User: The target is LptB, the bacterial lipopolysaccharide export system ATP-binding protein.

Target sequence: MSGTALSIRGLTKRFGGLTAVDHVDLDLVSGKLNAIIGPNGAGKTTLFNLISGIIRADEGAVLFEGKDVAQAKPHQIVAAGISRTLQIKSVFSGLSVEDNLRIAVFAHNKTFSFLRPARGFRSVTERVDELLEIVGLTRLRHRLAGTISYGDLALLELGIALANDPKLLLLDEPICGMSPNETEKTVAKIQDLAGRMNVVLIEHDMEVVFAIADDVTVMANGKVLARGKPKDIAANQEVQDVYLGAPEGDL

Starting nanobody, numbered sequentially: QVQLVESGGGVVQPGRSLRLSCAASGSIDDILLMGWYRQAPGKQRELVASIFIDGDYTNYADSVKGRFTISRDNSKNTMYLQMNSLKPEDTAVYYCYALVYDDDDDDYLNLEQYWGQGTQVTVSS

This is the structural model for those sequences.
Amino acid sequence: MSGTALSIRGLTKRFGGLTAVDHVDLDLVSGKLNAIIGPNGAGKTTLFNLISGIIRADEGAVLFEGKDVAQAKPHQIVAAGISRTLQIKSVFSGLSVEDNLRIAVFAHNKTFSFLRPARGFRSVTERVDELLEIVGLTRLRHRLAGTISYGDLALLELGIALANDPKLLLLDEPICGMSPNETEKTVAKIQDLAGRMNVVLIEHDMEVVFAIADDVTVMANGKVLARGKPKDIAANQEVQDVYLGAPEGDL
Amino acid sequence: QVQLVESGGGVVQPGRSLRLSCAASGSIDDILLMGWYRQAPGKQRELVASIFIDGDYTNYADSVKGRFTISRDNSKNTMYLQMNSLKPEDTAVYYCYALVYDDDDDDYLNLEQYWGQGTQVTVSS
């Protein structure tokens, strides 16, 4: 179970006079649910954009399975086994849940057909059925995506990302803004996925993360401020100072 | 680039049938899915039926299941909507729709939506 899922070395990204990610060093732990938190503007989204190949780093490296992917394009990142929720620009709200998954499976097969010759091909329908079961949406398969709950939409986004058969799954605010019931269902699915593959998520609020993460990294001002278990992060004075107070329970 | 041209709309009595056609042209090899949407006056555009180019998997709105059939003729790059047992509620502008891979981009999953100009279907006594 131990090991490194992803290794980030001196990673830096500038936008004009702003250094959004500033010489970040970080090893994400294999076999655990890793979380990255921090206030708005801390560099979390820029870090995910760098890992997923949406933007190119100015300096440093992102090491995945012995390869530096810091300069890789998105299709090369997906081919290496890294997938991110909402890497596809939209869920098609006017199409069914099943059709959204079918589009993702078909598009993956078209883009990466060269990756599959040594293994048998699942039919598109078989893969869609599998994804529906993995994310718990089989009952809703014929519903229009625009009519399902926010929590079920998050599960659909998970399924779309899983169409790429990832080794590392990047989750962008997967539970932020959910009701308690939606959070419980989504958390259960994320934890189940973390038993099968490496999972990293970002969230804004410390409280949201404590329900689900095994290992927490705090970013501030484009840098890593602290790292540890959720309770150690909650007790960390520097972390509390960056958030301008205590977790929600102190109010 | 994909162009979509609808035909077959018209005025019919309740209980009768119409067949809509949508001819696709341009960069048609990259079409993933085609479908029909409709928009009644004062309402939002809604999906009626869709068909995936490979495998011919179809999906229908509940309001048209059992009455409408989507199909296509690969040799003519033409999609059809057979509309049987028409009701006044089916009165709308019907739009052909295509979901297409972007040829200019070798990045992961870049999809473009294309729409026809629409054809009027009026069901009235």

All structures and binding outcomes here are predictions, and none has been measured.

Tell me whether F52→S affects how the binder binds the target.

Model: It seems to: predicted binding weakens. The binder's F52, in CDR2, rests against target D99, R102 and I103. With serine, no reliable complex emerges, probably because a small polar group cannot cover that helical surface as a ring does. The starting design remains the parent, the best so far.

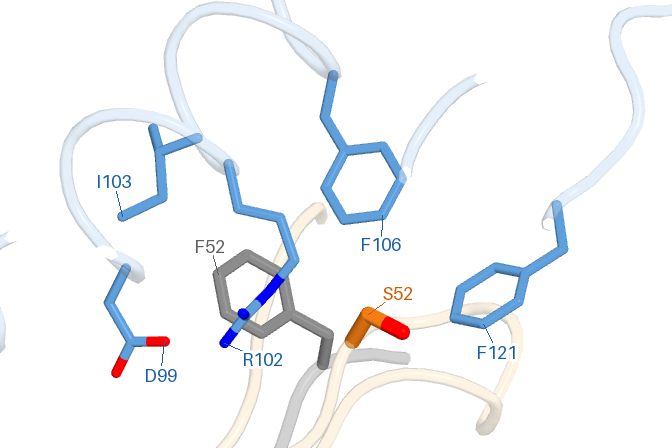
F52→S near target D99, R102, I103 and F106, with the old side chain gray, the new one orange and target residues blue. Each close-up shows one of several predicted models, with close polar atoms joined by dashes; the description keeps to bonds found in a majority of the models.

User: Does L109→D do anything to binding at all?

Model: Not really, the prediction is about neutral. This CDR3 leucine touches target I88 and A107, whereas aspartate only grazes target K89. The binder's Y108 also stops leaning on target N164. These contacts appear dispensable here, and the parent stays.

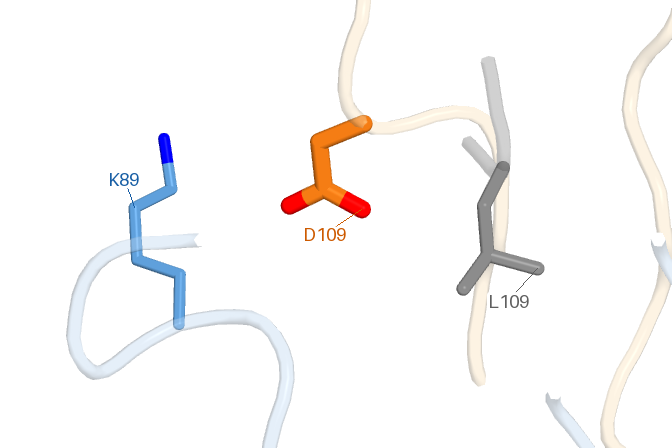
L109→D beside target K89, with the old binder laid onto the new pose.

User: True or false: D54→E makes the nanobody a weaker binder.

Model: False, it is predicted to become stronger. Both acids lie against target F106 from CDR2, and glutamate's extra methylene may suit that ring better. The contacts show no clear gain, though: binder S50 and N59 lose hydrogen bonds to target D99 and S96, respectively, and binder Y57 leaves target E98. This candidate becomes the parent.

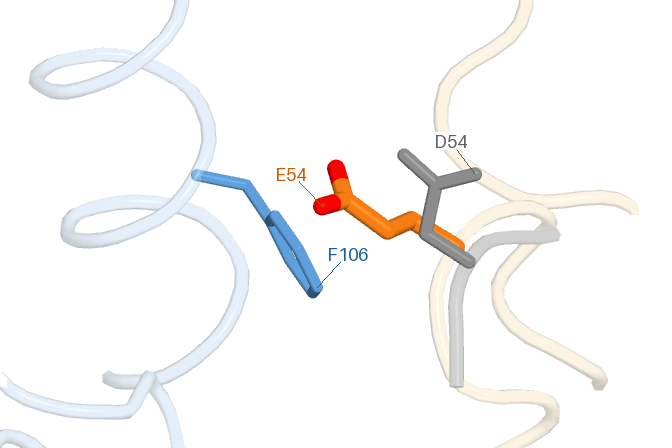
D54→E beside target F106.

User: Rate L32→I/Y57→F/Y108→P: helps, hurts, or neutral?

Model: Helps, according to the prediction. In CDR1, position 32 shifts from target I103 and F106 to F106 and A107. In CDR2, F57 keeps target R102 but gives up tyrosine's contact with F106 and hydrogen bond to T125. In CDR3, position 108 moves from target T111 to P74, and proline may stiffen the loop.

Elsewhere, binder Y101 gains a hydrogen bond to target T111, and binder D29's backbone gains one to target K110. Binder N59 loses its bond to target D99, and binder D106 its salt bridge with target K73. No single replacement can be credited, and all three carry forward.

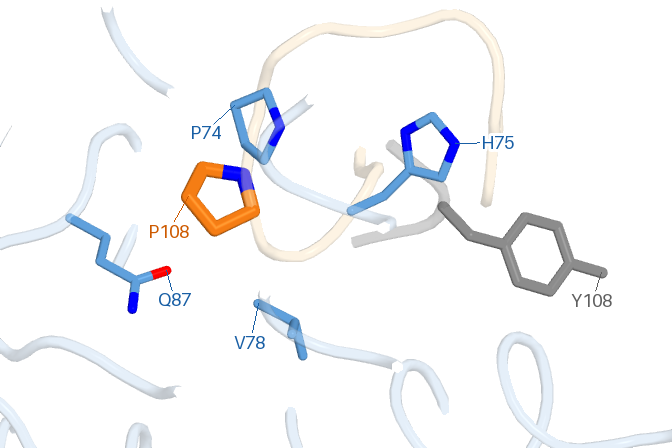
Y108→P near target P74, H75, V78 and Q87, with the old binder laid onto the new pose.

User: Does the Y97→G/L99→E candidate bind more tightly than the parent?

Model: No, it is expected to bind far less tightly. At the base of CDR3, Y97 only brushes target F92, while L99 nestles against target F92 and I103. After the replacements, the binder has no dependable placement. Glutamate could bury a charge on a greasy patch, and glycine could loosen the loop's support, but their effects cannot be separated. Neither is kept.

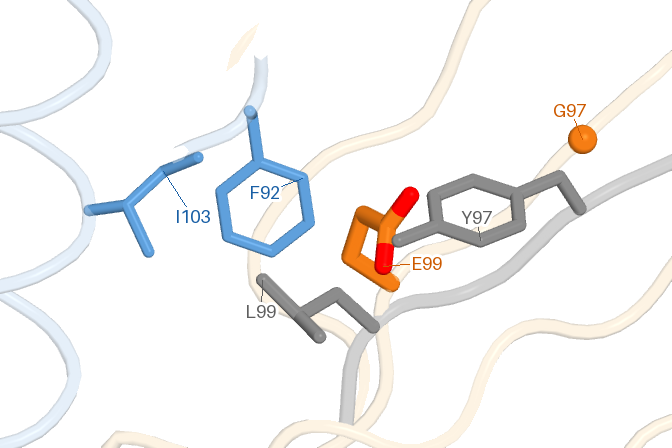
Y97→G/L99→E near target F92 and I103.

User: Tell me whether Q113→V affects binding.

Model: It seems to: modelled binding improves. This CDR3 glutamine hardly reaches target F92, and valine makes no lasting contact, so the benefit is probably indirect. Around the loop, binder D103 picks up target H75 and binder L109 picks up target S90, while binder D106 and L111 let go of target P74 and A107, respectively. V113 joins the parent.

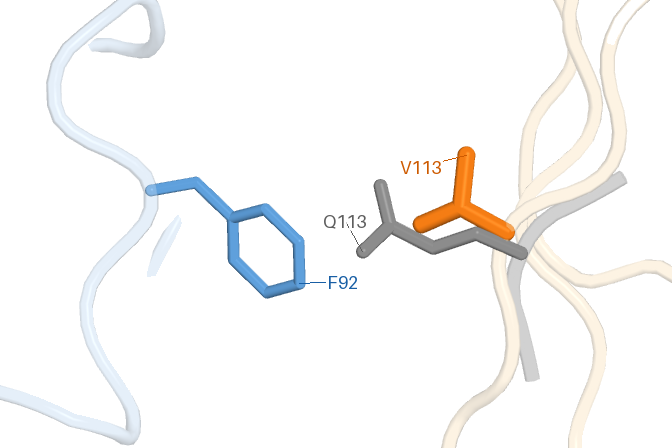
Q113→V near target F92.

User: Does S50→R do anything to binding at all?

Model: Yes, it greatly weakens predicted binding. The small CDR2 serine just skims target L95, and with arginine no convincing complex forms. A light contact need not mean spare room: the long, charged side chain may crowd the interface. The parent keeps S50.

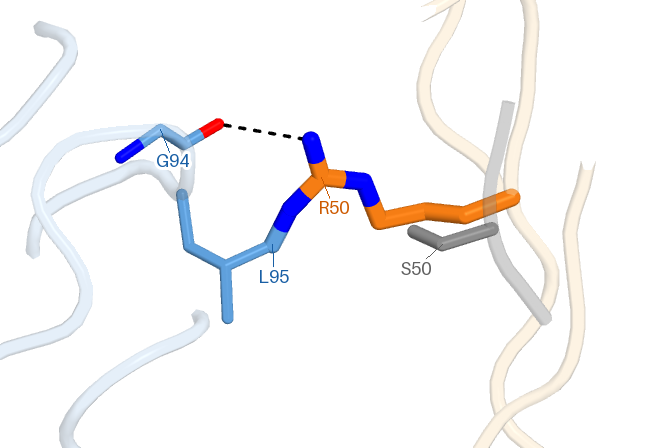
S50→R near target G94 and L95.

User: True or false: D104→E/L109→I makes the nanobody a weaker binder.

Model: True, much weaker in the prediction. In the parent's CDR3, D104 grazes target K73, and L109 now sits against target L86, K89 and S90. The candidate finds no trustworthy pose. Both replacements are conservative, and aspartate was tolerated at 109 in an earlier parent, so the contacts do not explain this. Both are dropped.

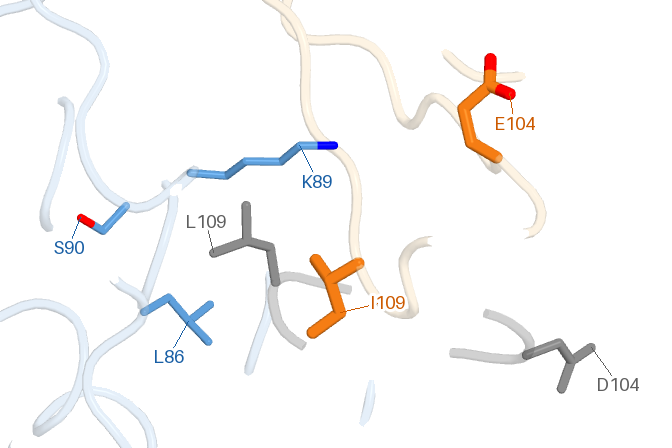
D104→E/L109→I, with target L86, K89 and S90.

User: Rate I32→L: helps, hurts, or neutral?

Model: Hurts, as modelled. Isoleucine lies on target F106 and A107, while leucine keeps F106 but trades A107 for K110. In CDR3, binder D103 loses target H75, including a backbone hydrogen bond, and binder L109 loses target S90. This reversal isolates one of the earlier grouped replacements and suggests that isoleucine's branching fits this helix better. I32 stays.

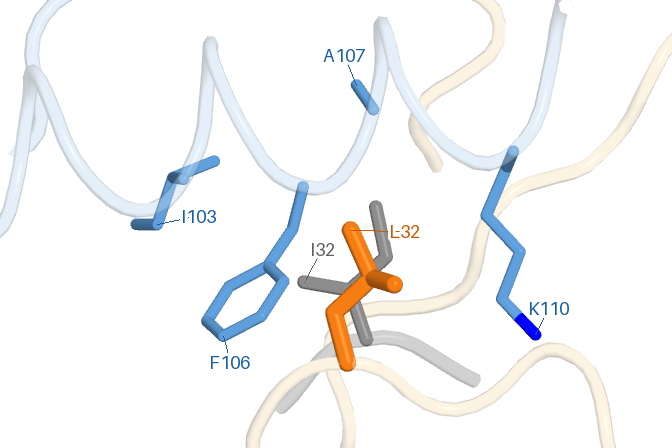
I32→L near target I103, F106, A107 and K110.

User: Does the F57→L/P108→E candidate bind more tightly than the parent?

Model: No, predicted binding is far weaker. The binder's F57 lies along target R102, and its P108 now touches target I54 and L86. With both replaced, no credible bound arrangement remains. Losing a flat ring beside arginine could be costly, as could swapping rigid proline for a flexible acid near hydrophobic residues. Either or both may be responsible, and the parent is unchanged.

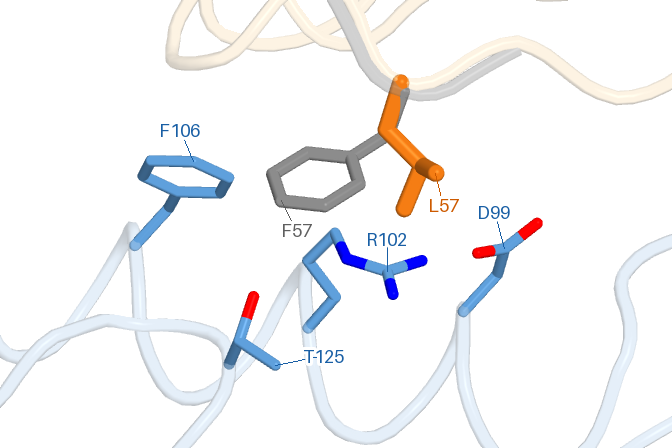
F57→L near target D99, R102, F106 and T125, with the candidate laid onto the earlier design's pose.

User: Tell me whether N110→G affects binding.

Model: It seems to: computed binding improves. Asparagine and glycine alike only brush target H75, but their CDR3 neighbours rearrange. Binder Y101 now rests on that histidine and hydrogen-bonds to it, and binder P108's backbone bonds to it too. Binder D103 gives up its own bond there, while binder L109 and L111 leave target S90 and F92, respectively. Glycine's flexibility plausibly lets the loop settle around the histidine. This becomes the parent.

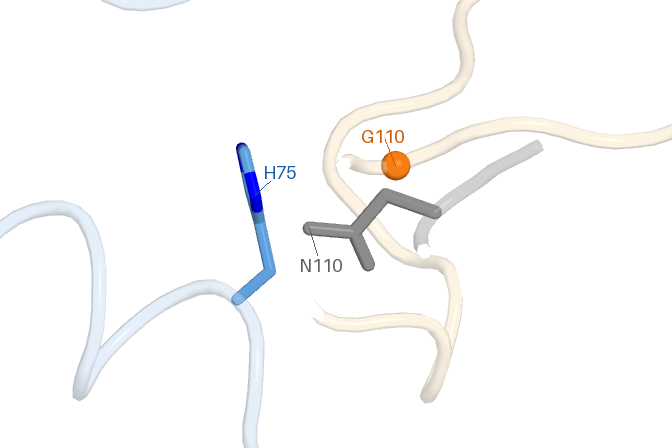
N110→G beside target H75.

User: Does N59→S do anything to binding at all?

Model: Not really, predicted binding barely shifts. The CDR2 asparagine hydrogen-bonds to the backbone of target G94 and leans on target L95. The shorter serine only skims target L95 and D99, so that bond appears to contribute little. The parent retains N59.

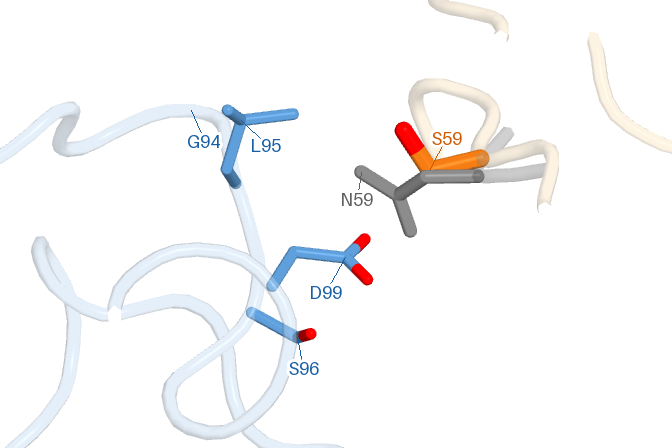
N59→S near target G94, L95, S96 and D99.

User: True or false: F57→W/V113→D makes the nanobody a weaker binder.

Model: False, it is expected to bind more strongly. Tryptophan keeps phenylalanine's contact with target R102 and also reaches target F106. At binder position 113, valine grazes target V91, while aspartate has no steady partner. The broader ring is an appealing explanation, but tyrosine also touched both residues, and position 113 has mattered before without direct contact. Credit remains uncertain, and both replacements carry forward.

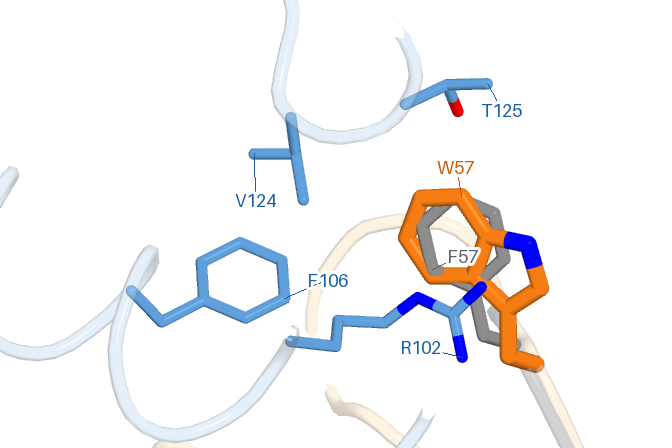
F57→W near target R102, F106, V124 and T125.

User: Rate Y101→R: helps, hurts, or neutral?

Model: Hurts, in the prediction. This CDR3 tyrosine fits against target H75, K110 and T111, hydrogen-bonding to H75 and T111. Arginine instead lies on target A107 and bonds to its backbone. Binder P108 loses its bond to target H75, although binder D106 gains contact with target P74. Tyrosine's ring and hydroxyl seem better suited to bridging this site, and positive charge may be unwelcome near the target's lysine. Y101 stays.

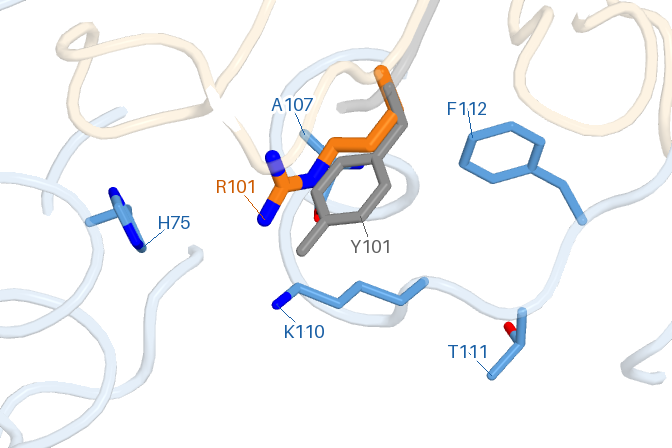
Y101→R near target H75, A107, K110, T111 and F112.

User: Which design is best overall, and what does this target want?

Model: The best carries L32→I/D54→E/Y57→W/Y108→P/N110→G/Q113→D. Its modelled interface is confident, and it is predicted to bind far better than the starting design.

Final sequence: QVQLVESGGGVVQPGRSLRLSCAASGSIDDIILMGWYRQAPGKQRELVASIFIEGDWTNYADSVKGRFTISRDNSKNTMYLQMNSLKPEDTAVYYCYALVYDDDDDDPLGLEDYWGQGTQVTVSS

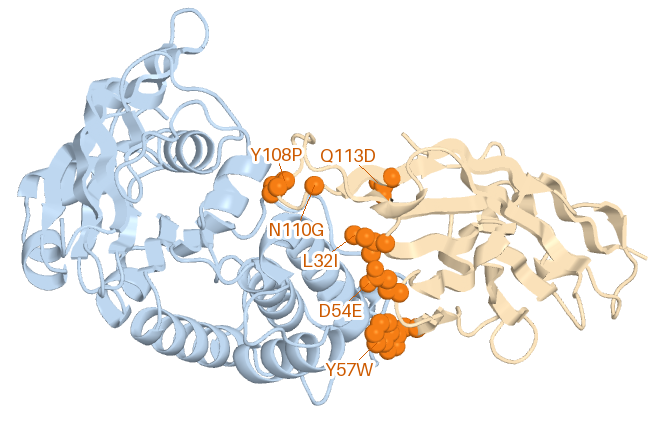
The final complex, with the target pale blue, the binder pale orange and side chains that differ from the start as orange spheres.

The predictions favor covering the target helix from D99 to A107 with rings and hydrophobic side chains. On the binder, that means phenylalanine at 52, isoleucine over leucine at 32, and probably an aromatic such as tryptophan at 57. Glutamate is preferred to aspartate at binder position 54, beside target F106. Binder L99 covers target F92 and I103, though its importance is never tested alone.

Around target H75 and T111, the predictions favor binder Y101 for both packing and hydrogen bonding, with glycine at 110 and probably proline at 108 shaping CDR3. Binder position 59 accepts asparagine or serine, and 113 needs no steady target contact.

They disfavor serine at binder position 52, arginine at 50 or 101, and the pairs Y97→G/L99→E, D104→E/L109→I and F57→L/P108→E, whose individual effects remain unresolved.